# Reading an Antibody Interface on a Rhodanese Domain

## The target and its site

The target is a rhodanese domain-containing protein from the red alga Galdieria, and rhodanese domains are best known for handling sulfur.

Target sequence: MSVEVVPPKEAQKRVQKEGWKFLDVRTTEEYNQGHPSGSRCIPYMIKEGGEMKPNSSFLSEVRKVFQPSDKILISCQSGRRSSMAAKALKEAGYSQVADVDGGFSKWCSEQLDIEK

The binder is an antibody Fv, a VH and a VL, each numbered sequentially from its first residue.

Starting binder: VH: DVQLVESGGGLVQPGGSRKLSCSASGFTFDLSFMHWVRQAPEKGLEWVAYIRPGGSVKYYADTVKGRFTISRDDPKNTLFLQMTSLRSEDTAMYYCVREAIVLDDALLMFWGQGTTLTVSS VL: DIVMTQATSSVPVTPGESVSISCRSSKSLYKINMGDQLYWFLQRPGQSPQLLIYRASIRISGVPDRFSGSGSGTAFTLTISRLEAEDVGVYYCMQAKEVPLTFGAGTKLELK

Predicted complex (target, then binder):
């Protein structure tokens, strides 16, 4: 099961011009320090006791906000968390999912739009 | 009992071609970012390439771009490096390297034992 | 490309002593939310490299606590306290802030 992987400039174009929704799967602390413009946060991992652990509510939280027919871009900090989250969404029936290569780090290096 | 076993090295003439393989077991290969890293006496350790899960996104060092192709066969748990237009400076021990699946984006790299490629006339 | 410099190529050592290995980068390795992207590897004679330390200071599970990493930004140190004979080999630093990943030239610890 393969997930489309796109560069940040293509991701921004899809959000701004092509009706794609944008999911940032970083922690809320990371998201609040700055995130891609137009993204909303549902963490794939959460901190408990000072350690990063899987968010057992991830899919249920996604289902509250996103329909399986939605076009969804997924991003994290480096592309590692989002690669796993995107696969989880595809397995859960989300058919139009794309992963942002290089995550927020690459987004910033390409000087794309950021919100706080 | 994680294993990475490289094969396909040996002696090749300059200008020749060779395909290296890495057989993987003991971890979830299809979720892993995979790398090739090489080691030569005059250049030390040099990162060569990596490939994302799914295989559609690949990155190469400038020294090998256009000559080497990294690929993966996830059903067979196998990583490949197709090398063409080989040069004497490609002589090295080639390591298959996996990133352990981690939850905080750390690059926890674990190396195979390597296979030696010698490019000599 | 980020250049990684290990100024000392070889250090003769005796079991029981403490030794420090330096590594410098041509540019800060700090990444917001990810820390210092500095990694330490040991390559023992006849073996492949083995990861010891990630994010400058965090030991991999199973690495003895006599290995400690420190430093930030562009200057990093690996310290081995109470060195054992099995600790000999070549120590490499590597940066993972950006592609291409780059390594220092290595610092060899060898018995006197």
């Amino acid at each position: 099961m393969s997930v489309e992987v796109v560069p940040p400039k293509e991701a921004q174009k899809r959000v701004q011009k092509e009706g794609w929704k944008f999911l940032d799967v970083r922690t809320t602390e990371e998201y609040n320090q700055g995130h891609p413009s137009g993204s909303r946060c549902i963490p794939y991992m959460i901190k408990e006791g000072g350690e990063m652990k899987p968010n057992s509510s991830f899919l249920s939280e996604v289902r509250k906000v996103f329909q399986p027919s939605d076009k969804i871009l997924i991003s994290c900090q480096s592309g590692r968390r989002s690669s796993m989250a995107a696969k989880a969404l595809k397995e859960a029936g989300y058919s139009q999912v794309a992963d942002v290569d290089g995550g927020f780090s690459k987004w910033c290096s390409e000087q794309l739009d950021i919100e706080k | 009992d994680v294993q990475l076993v490289e094969s396909g090295g040996g002696l090749v003439q300059p200008g020749g071609s060779r395909k290296l393989s890495c057989s993987a077991s003991g971890f979830t290969f299809d979720l892993s970012f995979m790398h090739w890293v090489r080691q030569a006496p005059e250049k030390g350790l040099e990162w060569v390439a990596y490939i994302r899960p799914g295989g559609s996104v690949k990155y190469y060092a400038d020294t090998v771009k256009g000559r080497f192709t990294i690929s993966r066969d996830d059903p067979k748990n196998t990583l490949f490096l197709q090398m063409t237009s080989l040069r004497s400076e490609d002589t090295a021990m080639y390591y298959c390297v996996r990133e352990a699946i981690v939850l905080d984006d750390a690059l926890l790299m674990f190396w195979g034992q390597g296979t030696t490629l010698t490019v000599s006339s | 490309d980020i250049v990684m410099t290990q100024a000392t190529s070889s250090v003769p050592v005796t079991p029981g002593e403490s030794v420090s290995i330096s590594c410098r980068s041509s540019k800060s390795l700090y990444k917001i939310n990810m820390g210092d992207q500095l990694y330490w590897f040991l390559q023992r004679p006849g073996q492949s490299p083995q990861l010891l330390i990630y994010r400058a200071s965090i030991r991999i599970s199973g690495v003895p606590d006599r290995f400690s990493g420190s430093g930030s930004g562009t200057a990093f140190t690996l310290t081995i306290s109470r060195l054992e004979a099995e600790d000999v080999g070549v120590y490499y630093c590597m940066q993972a802030k950006e592609v291409p990943l780059t390594f220092g030239a290595g610092t060899k610890l060898e018995l006197k």

The site on the target is a mosaic. Target D99 and D101 form an acidic edge, with V5 as a nonpolar spot beside it. Target R80, R81 and K87 are basic, M45, M52 and M84 are greasy, and the loop from C76 to G79 is mostly small or polar.

The starting binder answers each part. In VH, R52 forms salt bridges with D99 and D101, V57 packs on V5, and Y59 hydrogen-bonds to D101 and K106. D30, E99 and D105 pair with K87, R80 and R81. In VL, N33 and M34 sit on Q77. All structures and outcomes below are computed, and no experiment has confirmed them.

Each candidate mutates the incumbent, the best design so far, at two positions, so its outcome belongs to the pair.

## The methionine patch and K87

The first candidate combines VH L103Q with VL I32P, and the variant shows reduced predicted binding to the target. L103 packs on target M45 and M52, whereas Q103 keeps only M52. VL N33 also loses its contacts with Q77. A plausible reason is that polar glutamine suits the greasy methionines less well than leucine. The starting design remains the incumbent.

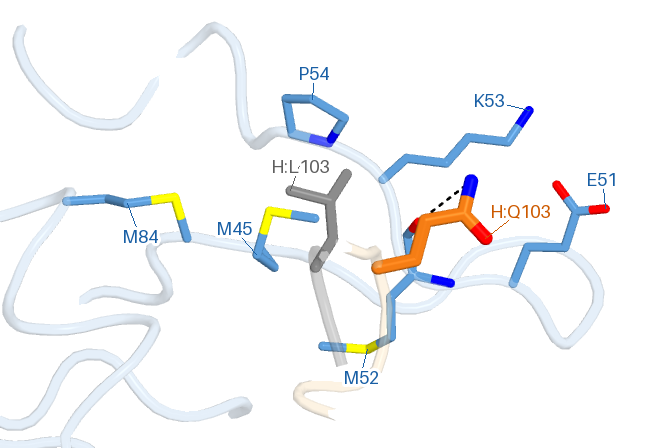
VH L103Q beside target M45 and M52, with the old side chain in gray, the new one in orange and the target's residues in blue. In every panel, a dashed line is a polar contact in that particular model; the discussion ignores those that don't recur across predictions.

The next candidate carries VH R52I and VH I101M. Once both are adopted, the binder is predicted to hold the target far more loosely. The model settles on no reliable placement, so there are no new contacts to compare. R52 normally pairs with target D99 and D101, and uncharged isoleucine cannot, which probably matters here. I101 packs on M84, and what methionine does there stays unclear. The incumbent is unchanged.

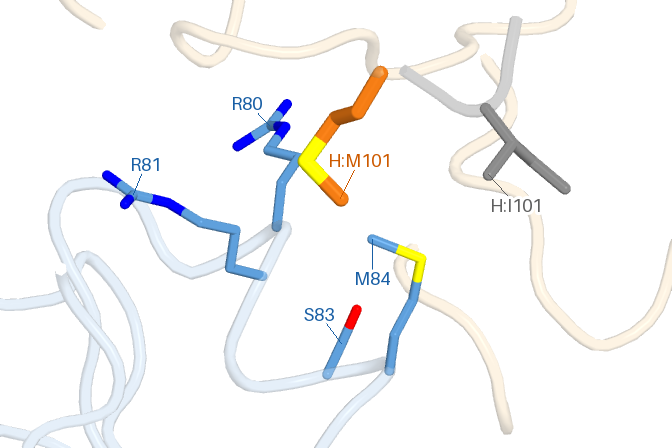
VH I101M laid onto the incumbent's pose, near target M84 and S83.

Now VH L31N comes together with VH I101T. This variant's predicted affinity probably rises above the incumbent's. L31 packs on target K87, and N31 hydrogen-bonds to it instead. T101 gives up I101's contact with M84 and finds no steady replacement. Polar asparagine may suit charged K87 better than leucine does, though the pair cannot show which mutation helps. Both are carried forward in a new incumbent.

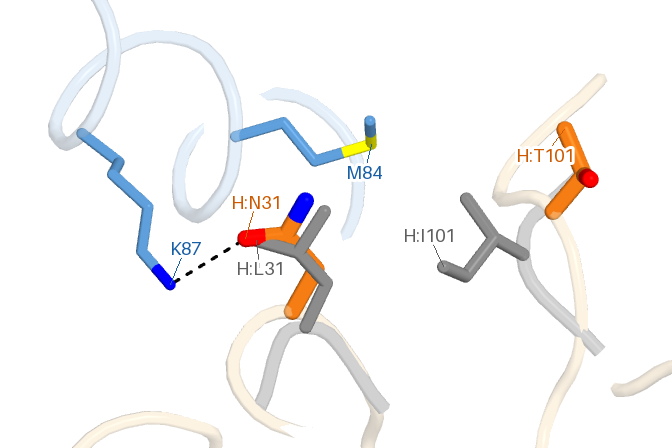
VH L31N and I101T beside target K87 and M84.

## The V5 corner and the basic R80–R81 pair

VH V57R is paired with VH E99Q. As for this candidate, the binder ends up far worse in predicted binding, again without a trustworthy pose. In the incumbent, V57 packs on target V5 and E99 forms a salt bridge with R80. Neutral glutamine cannot keep that salt bridge, a likely part of the loss. Both mutations are dropped.

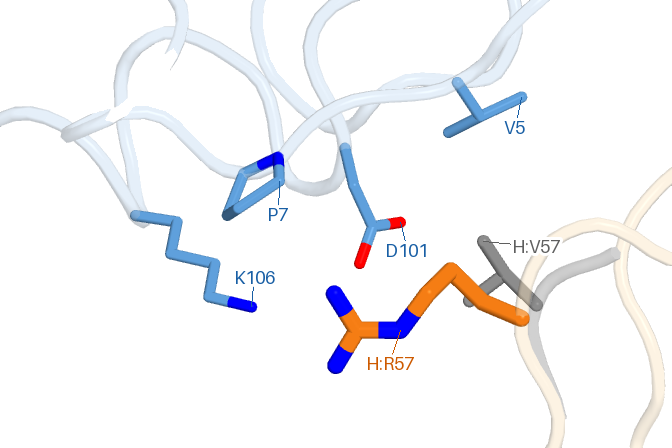
VH V57R laid onto the incumbent's pose, near target V5, D101 and K106.

VH V57Y then arrives with VH D104N. Seemingly, this variant's affinity for the target is much lower than the incumbent's, by the same kind of prediction. Yet Y57 packs on both V5 and D101 and hydrogen-bonds to V5's backbone, and N104 packs on M52, which D104 hardly meets. Against that, Y59 loses its hydrogen bond to K106 and VL N33 its packing on Q77. These contacts do not clearly explain so large a drop. The incumbent stays.

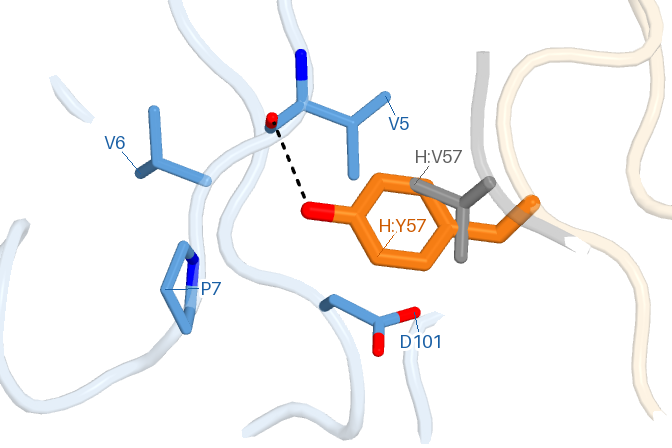
VH V57Y beside target V5 and D101.

The following candidate joins VH F33Y to VH D105E, and it shows reduced predicted binding. Y33 still packs on target R80 and adds a hydrogen bond to G79's backbone. E105 keeps D105's salt bridge with R81 and touches more of the loop from C76 to R81. Meanwhile, L103 loses its packing on M45. Perhaps the longer glutamate disturbs its neighbours, but the contacts alone do not settle it. Neither mutation is kept.

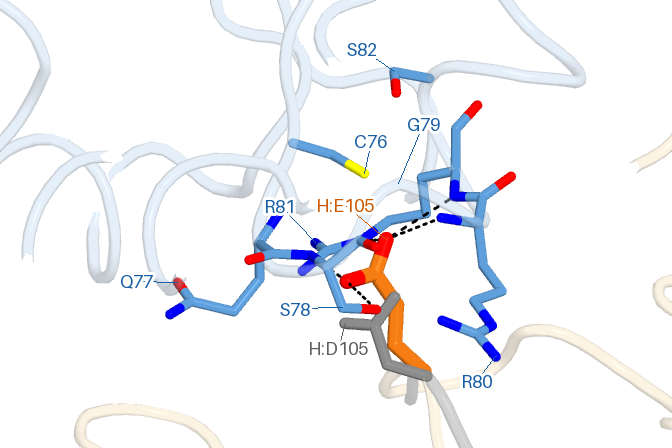
VH D105E beside target Q77, S78, R80 and R81.

## Across the site, from CDR-H2 to CDR-L1

VH Y59Q and VL I32R come next. Once they are adopted, the binder is predicted to bind the target more loosely. Y59 hydrogen-bonds to target D101 and K106, while Q59 makes no steady contact. In VL, R32 gains a hydrogen bond to Q33's backbone, and its own backbone bonds to Q77. Elsewhere, R52 loses its salt bridge with D101. The weakened grip on D101 probably outweighs the gains in VL. The incumbent holds.

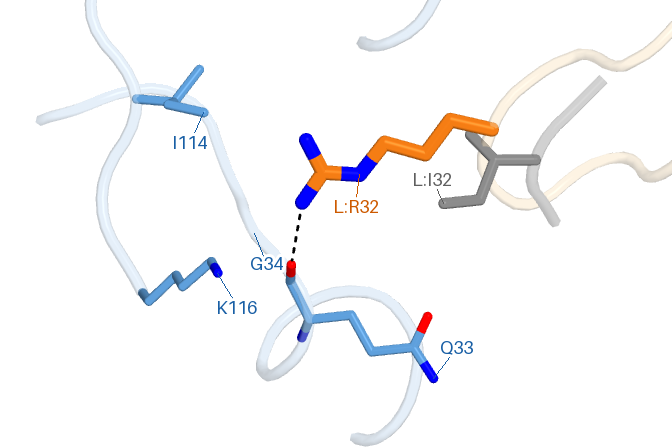
VL I32R beside target Q33.

Two CDR-H2 mutations, VH R52N and VH V57L, make up the next candidate. Its predicted affinity probably sinks far below the incumbent's, and no dependable pose emerges. The incumbent's R52 reaches D99, D101 and V5, and its V57 also packs on V5. Asparagine is polar but uncharged, so the salt bridges to the aspartates cannot form, a reasonable suspect for the loss. Leucine's part cannot be separated. Both are set aside.

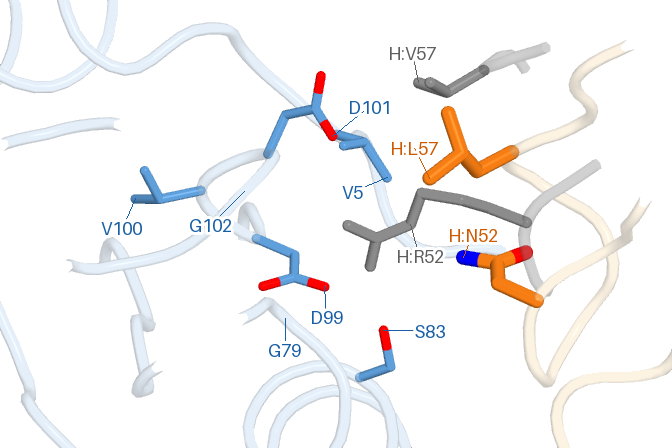
VH R52N and V57L near target V5, D99 and D101.

With VH F33R and VH D105Y, the binder ends up far worse in predicted binding, and its placement is unreliable. F33 packs on target R80, and D105 forms a salt bridge with R81. Arginine at 33 would bring positive charge towards a basic patch, while tyrosine at 105 removes a negative one. A worse charge match is the likely reason. The incumbent does not change.

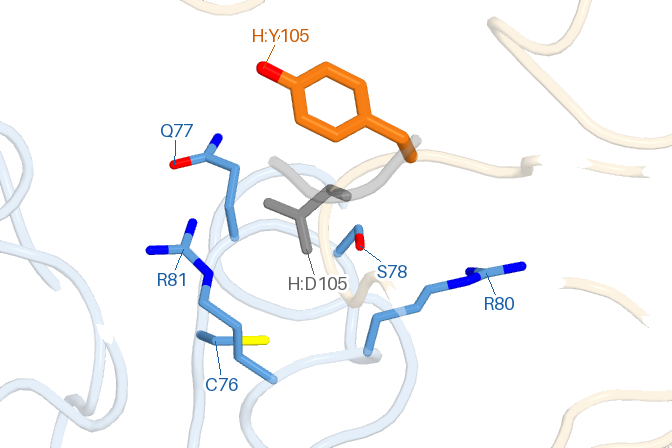
VH D105Y laid onto the incumbent's pose, near target S78, R80 and R81.

VH R52T joins VH E99Y. Seemingly, the variant's predicted affinity is much lower than the incumbent's, once more with no confident placement to inspect. R52 serves the acidic edge at D99 and D101, and E99 serves R80. Neither replacement carries a charge, so salt bridges on both sides probably go missing. The incumbent survives intact.

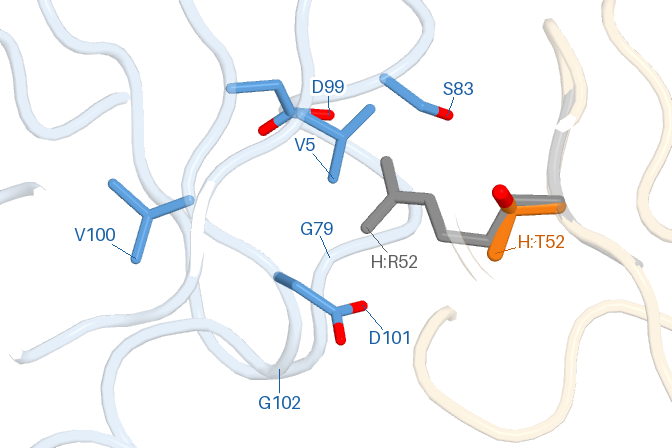
VH R52T laid onto the incumbent's pose, near target D99 and D101.

## The tip of CDR-H3

This candidate pairs VH L103N with VH L107I, and the variant shows improved predicted binding. L103's packing on target M45 and M52 shrinks to light contact with M52, R80 and R81, and I107 has no steady contact. D104, however, now packs on C76 and Q77 and hydrogen-bonds to Q77's backbone. D105 loses its hydrogen bond to S78 and N31 its hydrogen bond to K87, though N31 still packs there. The gain may come from D104's acidic side chain engaging the loop, though neither mutation can claim it alone. The variant becomes the incumbent.

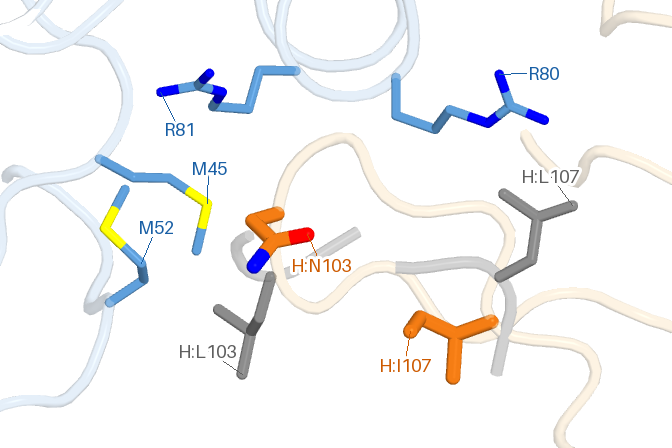
VH L103N and L107I near target M52, R80 and R81.

## CDR-L1 over Q77

VL K31E and VL N33G are tried together. Once they are adopted, the binder is predicted to hold the target more loosely. E31 hydrogen-bonds to target Q77 and S105, which K31 does not. N33 packs on E30 and Q77 and hydrogen-bonds to Q77, but G33 only brushes E30 and Q33. Glycine has no side chain to replace those contacts, which may outweigh E31's gain. The incumbent remains.

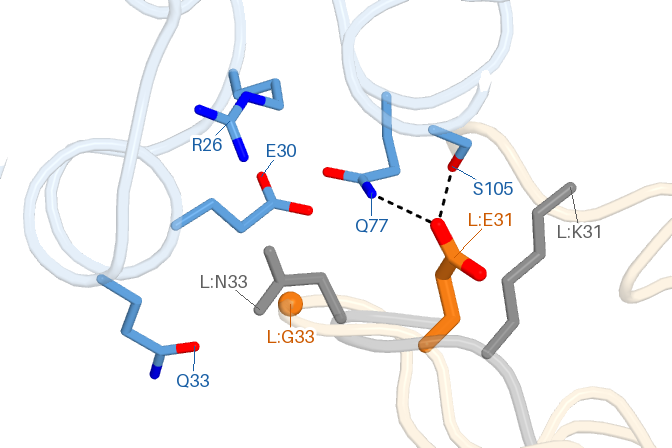
VL K31E and N33G beside target E30, Q77 and S105.

At the same two positions, VL K31F is combined with VL N33H. The variant's predicted affinity probably sinks far below the incumbent's. F31 packs on S105, and H33 packs on E30, Q33 and Q77, but its hydrogen bond goes to Q33 instead of Q77. In VH, D104 loses its packing on R80. Larger rings in this polar area may disturb the fit, although the contacts do not fully explain the size of the drop. Both are rejected.

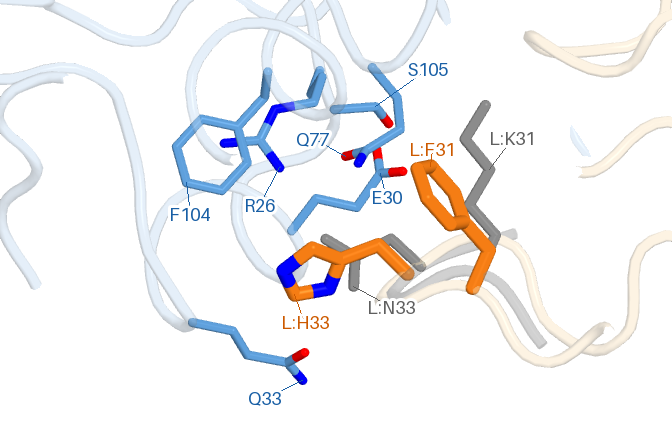
VL K31F and N33H beside target E30, Q33, Q77 and S105.

VH N31S accompanies VL N33L, and the binder ends up worse in predicted binding. The whole pose shifts. S31 loses N31's packing on K87, and L33 packs on Q77 and F104, with only its backbone hydrogen-bonding to Q77. R52 loses its contact with V5 and its salt bridge with D101, and Y59 loses its bond to D101. Leucine's nonpolar side chain cannot replace asparagine's hydrogen bond, one likely reason for the change. The incumbent stands.

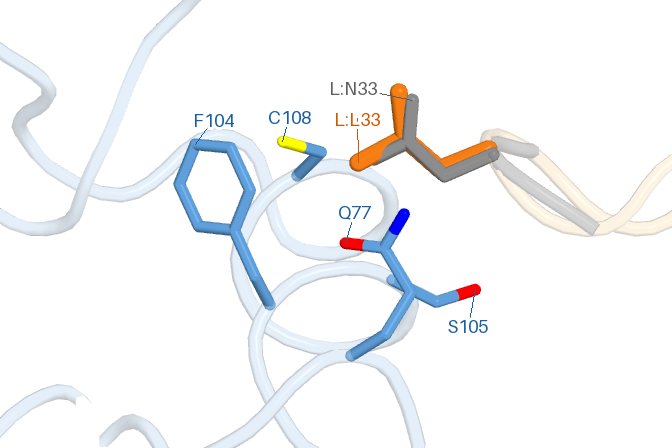
VL N33L beside target Q77 and F104, with the old binder laid onto the new pose.

## CDR-H2 at the acidic edge

VH R52Y is joined by VH V57A. Seemingly, this variant's predicted affinity is much lower than the incumbent's. Y52 packs on target S83 and abandons V5, D99 and D101, while A57 hardly reaches V5. D104 also loses its hydrogen bond to S78. Tyrosine offers no positive charge for the aspartates, and alanine is smaller than valine, so both ends of this contact probably weaken. Neither mutation is adopted.

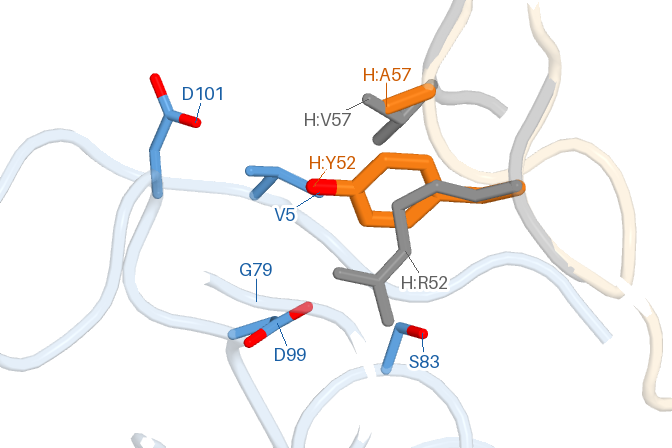
VH R52Y and V57A near target V5, S83, D99 and D101, with the old binder laid onto the new pose.

The overall best is therefore the incumbent carrying VH L31N, I101T, L103N and L107I, which is predicted to bind better than the starting design.

Final binder: VH: DVQLVESGGGLVQPGGSRKLSCSASGFTFDNSFMHWVRQAPEKGLEWVAYIRPGGSVKYYADTVKGRFTISRDDPKNTLFLQMTSLRSEDTAMYYCVREATVNDDAILMFWGQGTTLTVSS VL: DIVMTQATSSVPVTPGESVSISCRSSKSLYKINMGDQLYWFLQRPGQSPQLLIYRASIRISGVPDRFSGSGSGTAFTLTISRLEAEDVGVYYCMQAKEVPLTFGAGTKLELK

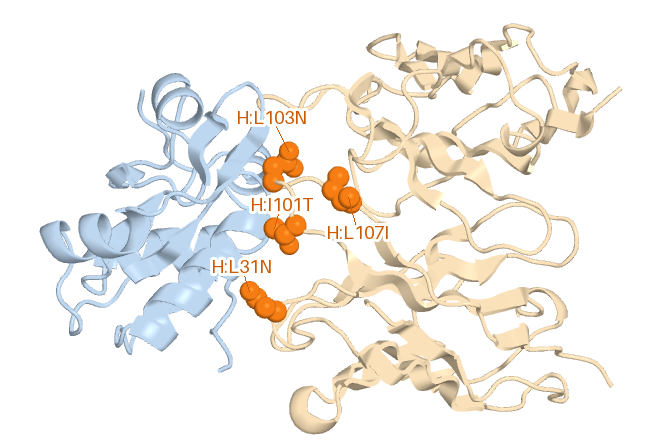
The whole final complex, with the target in pale blue, the binder in pale orange and the side chains that differ from the start as orange spheres.

## What this target wants from a binder

The predictions favor matching charge on both sides of the site. At VH 52, arginine serves target D99 and D101, and every uncharged replacement tried sits in a far weaker pair. At VH 99, glutamate serves R80, and glutamine and tyrosine fare no better. An acidic side chain near the tip of CDR-H3 suits R81 and the neighbouring loop. D105 fills that role at first and D104 in the final design, and changes at either position accompany losses.

Around these charges, the predictions favor valine at VH 57 against V5, phenylalanine at VH 33 against R80, and tyrosine at VH 59 near D101. In VL, asparagine at 33 suits Q77 better than glycine, histidine or leucine appear to. Asparagine at VH 31 looks suitable beside K87.

The methionine patch is less demanding than it looks. The final design gives up much of its packing on M45 and M52, yet VH 103 accepts asparagine in one pair and not glutamine in another, so polarity alone is no guide. Because mutations always came in pairs, these are leanings, not proofs. What to avoid is clearer: uncharged side chains at VH 52 or 99, positive charge at VH 33, and trusting extra contacts by themselves, since several candidates gain them and are still predicted to bind worse.